# Nanobody mutations against a Cohaesibacter Rap1a immunity protein domain-containing protein

Target, possibly one domain of the protein: MLYAIALLFWLFHGEPSVAFEPKGFTGEKFLGACLSDDPLQQRACNDYFSAVIQSYKMGGGVVYVQTHARIEDEKERSRAIWEALQVCHGAAFNPKEAQSDVIKHLQQNPSMQRSSADLMIIVSLMEMFPCN

Starting nanobody, numbered sequentially along the chain: EVQLQESGGGLVQAGGSLRLSCAASGSISSNRAMGWYRQAPGKQREVVAVIVSEVLTLYVDSVKGRFTISRDNAKNTVYLQMNSLKPEDTAVYYCNVVGSRRRVGAEWGKGTLVTVSS

The predicted pose of the binder on its target:
């Protein structure tokens, strides 16, 4: 919930903001947490990934509503929301498998690790589950 | 099959502005996420901004509030408005479809060079 609000605010904020001194939570830091043997780091990895997924899907709900499409079936609506977000994951989306695949993708693409973790997770999903 | 041509780069003083354009041939801009990427000398290409829809744009932290990605579907063109430019923004800028199946690297254009002097 917290990440969803922050993500939506930053995604839709129209005015320029000062370049952040933040080296916020980077793809490198996310990957480090996910590959750590420390249980607290593993929990942080899982919780962060879940929050990004929930936040991105919430943004997709906004995009979906603004296209004026209405789908009553929950499964079909969820698929349409993901497709509006340019993530076309087929019949079943499995968050556990997606997290593992994103981690592997980040390991194979070091340039992505220097950017913010939330953006890198989202772009990885779009690259791994492309829409035609 | 989709051809992308970047333009609008140049030499600019720190604090200045540039607007990059990405003209696309074919029908890609209205339904596909488009991204701007940059490659600084000696570094790997990195994503800078992504436009998923008219109301959903994503930016790396270092450019949030300074750069704006947009598109004009009638012109089949994606833009990157870059304000408050810094020397660390110096790079060759590229556009591409985000999430292209299997052939993302084959669709890269020549890019447009942005040099920001202090």
């Amino acid at each position: 919930m917290l990440y969803a609000i922050a993500l939506l605010f930053w995604l839709f904020h129209g005015e320029p903001s000062v370049a952040f001194e933040p080296k916020g939570f980077t793809g490198e830091k996310f990957l480090g947490a996910c590959l750590s043997d420390d249980p607290l780091q593993q929990r942080a990895c899982n919780d962060y990934f879940s929050a990004v997924i929930q936040s991105y899907k919430m943004g997709g709900g906004v995009v979906y509503v603004q296209t004026h499409a209405r789908i009553e079936d929950e499964k079909e609506r969820s698929r349409a929301i993901w497709e509006a977000l340019q993530v076309c994951h087929g019949a079943a989306f499995n968050p556990k498998e997606a997290q593992s695949d994103v981690i592997k993708h980040l390991q194979q693409n070091p340039s992505m690790q220097r950017s913010s973790a939330d953006l890198m997770i989202i772009v990885s999903l779009m690259e791994m589950f492309p829409c035609n | 099959e989709v051809q992308l041509q970047e333009s609008g780069g140049g030499l600019v003083q720190a604090g200045g502005s540039l607007r990059l354009s990405c003209a696309a041939s074919g029908s890609i801009s209205s339904n596909r996420a488009m991204g701007w990427y940059r490659q600084a000398p000696g570094k790997q290409r990195e994503v800078v901004a992504v436009i998923v829809s008219e109301v959903l744009t994503l930016y790396v932290d270092s450019v949030k509030g300074r750069f704006t990605i947009s598109r004009d579907n009638a012109k089949n063109t994606v833009y990157l408005q870059m304000n408050s430019l810094k020397p660390e923004d110096t790079a060759v800028y590229y556009c591409n479809v985000v999430g292209s199946r299997r052939r993302v690297g084959a669709e890269w254009g020549k890019g447009t060079l942005v040099t920001v002097s202090s």

All structures and binding effects described here are computed, not measured.

## 1. R101N

R101N leaves predicted binding unchanged. In the binder's CDR3, R101 lies against target P130 and N132, whereas the shorter asparagine makes no lasting contact. Those contacts appear dispensable, and the starting design remains the incumbent.

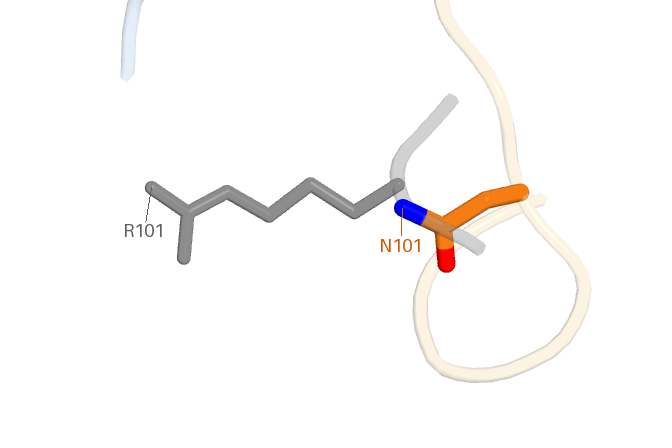
R101N with the old binder laid onto the new pose, old side chain gray and new orange; target residues, blue in close-ups, are too distant to be drawn. In every panel, a dashed line is a polar contact in that particular model; the text follows the consensus of the predictions, so the two can differ.

## 2. V55A + A106G

V55A + A106G is predicted to be tolerated, with no gain over the incumbent. CDR2 residue V55 meets target V63 and Q66, while alanine only grazes V63. Position 106 in CDR3 has no stable target contact in either form. Binder S53 loses target V63 and binder L56 picks up target Y56, changes that may offset each other.

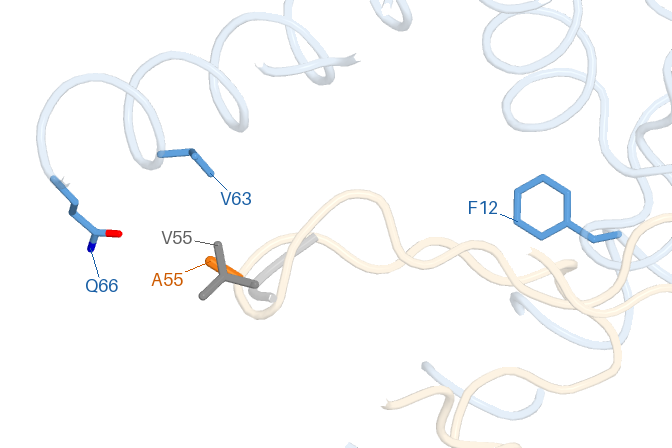
V55A with target F12, V63 and Q66.

## 3. A33Y + R101Y

With A33Y + R101Y, predicted binding is greatly reduced. CDR1 residue A33 sits against target Q86, and R101 against target P130 and N132, but the mutant cannot be placed reliably. A tyrosine ring may not fit where alanine's methyl group does, although either mutation could be responsible.

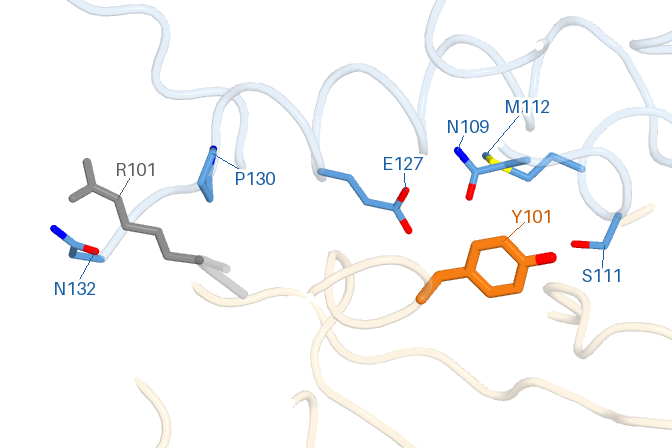
R101Y, laid onto the earlier design's pose, with target N109, S111, M112, E127, P130 and N132.

## 4. L56F + L58I

L56F + L58I is a much poorer predicted binder. These CDR2 leucines cover a hydrophobic patch, L56 at target V63 and L58 at target L119 and I122. The mutant has no dependable pose. Both replacements are still hydrophobic, which suggests a problem of shape, from either the larger ring or the branch nearer the backbone.

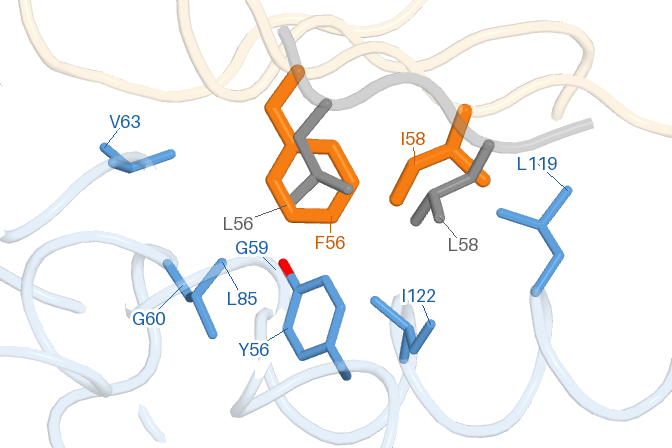
L56F + L58I with target Y56, G59, G60, V63, L85, L119 and I122.

## 5. V55G

The modelled interaction holds steady with V55G. Glycine gives up valine's contact with target Q66 and only brushes V63, and binder S53 again loses V63. The side chain at 55 seems to contribute little. The incumbent stays.

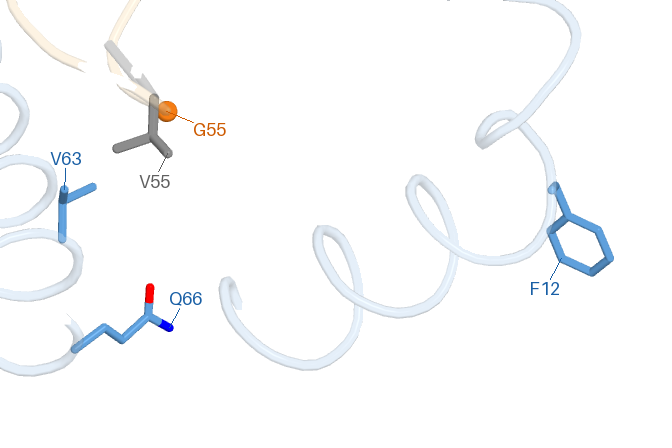
V55G with target F12, V63 and Q66.

## 6. G99E

G99E is predicted to be severely damaging. CDR3 residue G99 skims target M126, E127, P130 and C131, and with glutamate the complex is no longer modelled with confidence. There may be no room for a side chain, or the loop may need glycine's backbone freedom. A negative charge near target E127 could add repulsion.

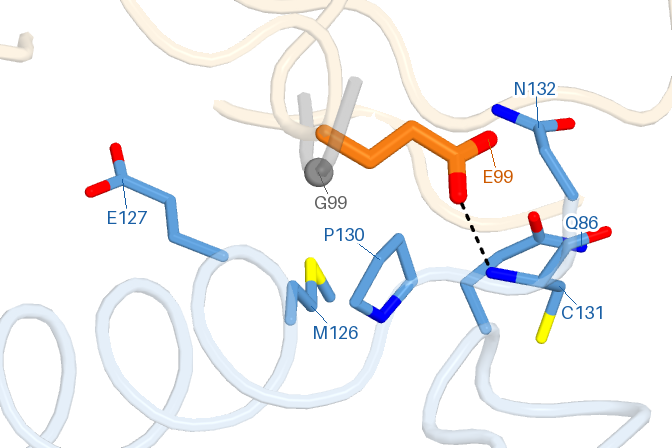
G99E with target Q86, M126, E127, P130, C131 and N132.

## 7. E54G + L56V

Predicted binding is greatly improved by E54G + L56V, which becomes the incumbent. Neither residue at CDR2 position 54 holds a target contact. At 56, leucine meets target V63, whereas valine settles against target Y56 and G59.

Binder S53 gains a hydrogen bond to the backbone of target A84, and the backbone of binder D61 gains one to target S116. Binder Q44 loses its bond to the target S111 backbone, and binder V55 leaves target Q66. A flexible glycine and a smaller hydrophobic side chain may let CDR2 seat more closely, but their contributions cannot be separated.

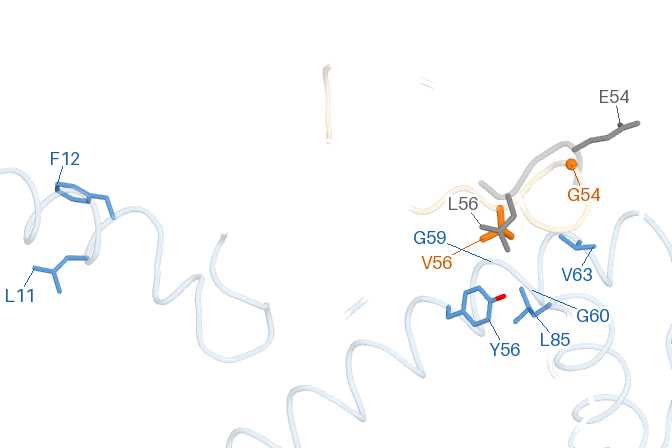
E54G + L56V with target L11, F12, Y56, G59, G60, V63 and L85.

## 8. S53L

The modelled interaction gets stronger with S53L, and the mutation is carried forward. In CDR2, serine touches target V63 and hydrogen-bonds to the A84 backbone. Leucine gives up that bond but nestles among target G60, V63, A84 and L85. Filling this nonpolar hollow is probably worth more than the polar contact. Binder R32 also gains a hydrogen bond to the target N132 backbone, while binder V56 loses target G59.

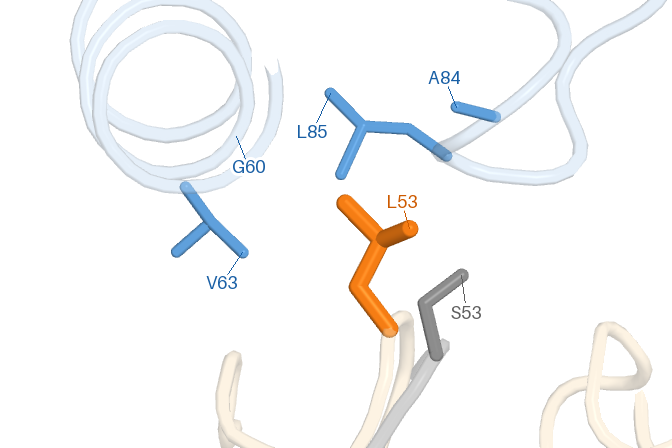
S53L with target G60, V63, A84 and L85.

## 9. Y59N + S100F

Y59N + S100F is a poorer predicted binder than the incumbent. CDR2 residue Y59 lightly touches target D118 and L119, and asparagine keeps only the faint L119 contact. In CDR3, S100 has no regular partner, and phenylalanine just reaches target P130, probably leaving the ring largely exposed. Binder V56 also loses target Y56. These changes do not single out either mutation.

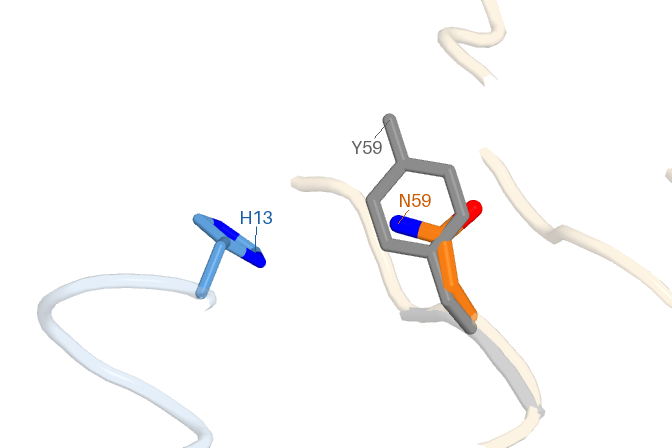
Y59N with target H13.

## 10. Y59K + R101M

Y59K + R101M makes no appreciable difference to predicted binding, so the incumbent stands. Like asparagine, lysine at 59 retains only a glancing contact with target L119. Methionine drops R101's contact with target P130, but binder R103 takes it over and hydrogen-bonds to target N132. Binder V50 gains target L119, while binder D61 stops resting against target S116. Neither Y59 nor R101 looks essential.

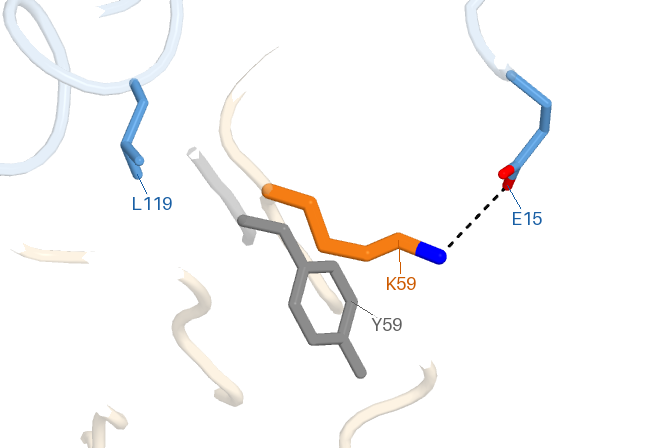
Y59K with target E15 and L119.

## 11. L53F + G99N

The modelled interaction gets much weaker with L53F + G99N. Phenylalanine keeps leucine's contacts with target G60, V63 and A84, loses L85, and reaches Y64 and H68. N99 hydrogen-bonds to the backbone of target M126, which glycine only skims. However, binder R32 loses its bonds to the target C131 and N132 backbone, and binder A33 loses target M126. Added bulk at either site may displace the loops. Crowding at 99 would agree with G99E, though L53F may share the blame.

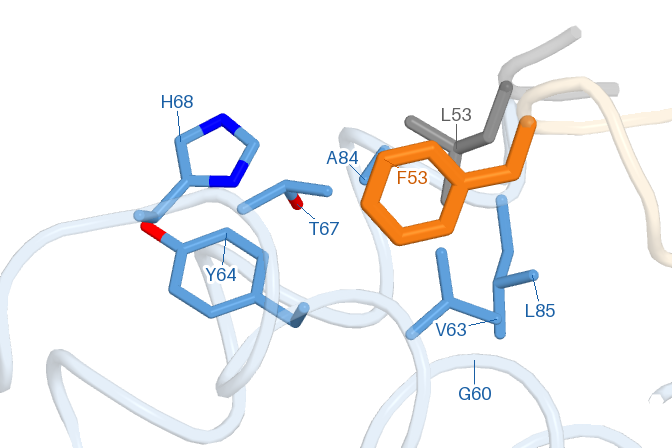
L53F with target G60, V63, Y64, T67, H68, A84 and L85.

## 12. A33D + V52A

A33D + V52A sharply reduces predicted binding. In the incumbent, A33 rests against target Q86 and M126, and CDR2 residue V52 against target L85. No trustworthy pose emerges for the mutant. Aspartate could bury a charge beside methionine, and alanine could leave a gap beside leucine; either might explain the loss.

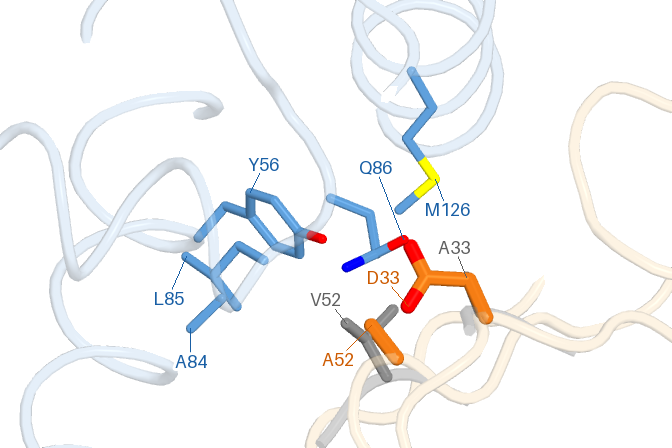
A33D + V52A, laid onto the earlier design's pose, with target Y56, A84, L85, Q86 and M126.

## 13. L58G + R101H

L58G + R101H is predicted to be damaging. L58 spans target Y56, L119 and I122, whereas glycine scarcely reaches L119. Histidine loses R101's contact with target P130. Binder V50 and R103 pick up target L119 and P130, respectively, without making up the deficit. Since mutants with asparagine or methionine at 101 are tolerated, the lost leucine packing is the likelier cause, though it is not tested alone.

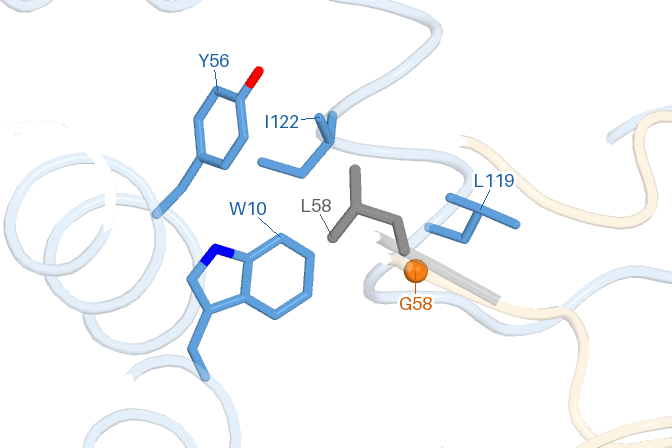
L58G with target W10, Y56, L119 and I122.

## 14. R32I + V52W

R32I + V52W is a far poorer predicted binder, and its placement on the target is uncertain. Isoleucine has no side-chain donor to replace CDR1 residue R32's hydrogen bonds to the target C131 and N132 backbone. Tryptophan may be too large for valine's place against target L85. The two effects cannot be told apart here.

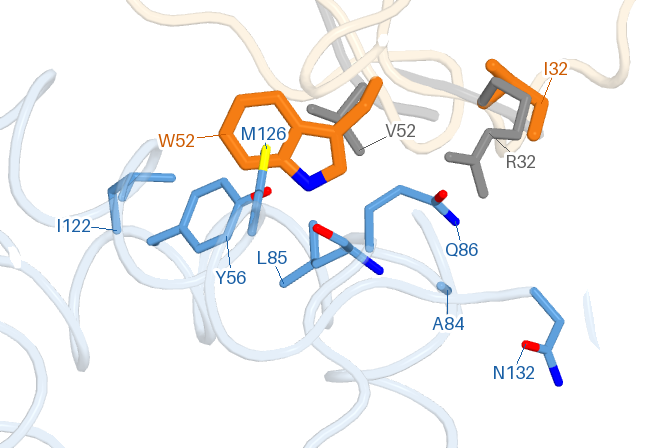
R32I + V52W, laid onto the earlier design's pose, with target Y56, A84, L85, Q86, I122, M126 and N132.

## 15. R32N + V55A

R32N + V55A is predicted to be advantageous and becomes the incumbent. Asparagine gives up R32's bonds to target C131 and N132 and only grazes target Q86. A55 keeps valine's contact with target V63, while binder A33 loses target M126. The contacts do not explain the gain. V55A belongs to a neutral pair in mutant 2, but on a different background, so R32N cannot be credited alone. Arginine's bonds do appear dispensable, which casts more suspicion on V52W in mutant 14.

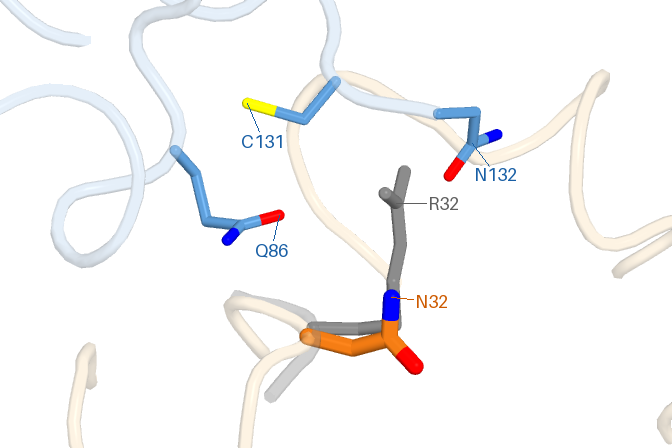
R32N with target Q86, C131 and N132.

## The final design and what the target favors

The best design carries R32N + S53L + E54G + V55A + L56V and is a much better predicted binder than the start, with a confidently modelled interface.

Final sequence: EVQLQESGGGLVQAGGSLRLSCAASGSISSNNAMGWYRQAPGKQREVVAVIVLGAVTLYVDSVKGRFTISRDNAKNTVYLQMNSLKPEDTAVYYCNVVGSRRRVGAEWGKGTLVTVSS

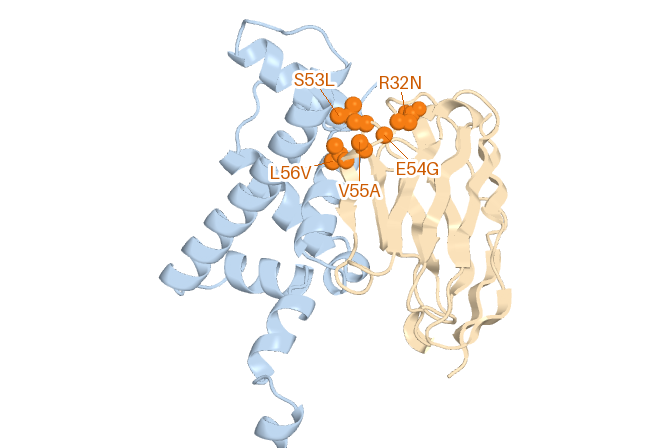
The final complex, with the target pale blue, the binder pale orange and side chains that differ from the start as orange spheres.

The predictions favor medium-sized aliphatic side chains in CDR2, fitted to the target's helical face. Binder L53 fills the hollow at target G60, V63, A84 and L85, and is the only improvement traced to a single mutation. Binder V52 meets target L85, binder V56 meets target Y56, V63 and L85, and binder L58 meets target Y56, L119 and I122. Beside these, the favored loop has glycine at 54 and needs little side chain at 55.

Binder V47 and V98 extend the nonpolar contact to target L119 and to target V123 and M126, respectively. Polar contacts complete the interface: the binder N31 backbone bonds to target Q86, binder Q44 to target S111 and the binder D61 backbone to target S116. Binder K64 forms a salt bridge with target D118, which also lies near D61's like charge. None of these positions is mutated, so their importance is untested.

The predictions also favor keeping binder A33 and G99 small and uncharged, while 101 accepts some variety. They argue against aromatic residues at 33, 52, 53 and 56, and against shrinking V52 or L58, although these warnings all come from paired mutations. The clearest single change to avoid is glutamate at 99, beside target M126 and E127.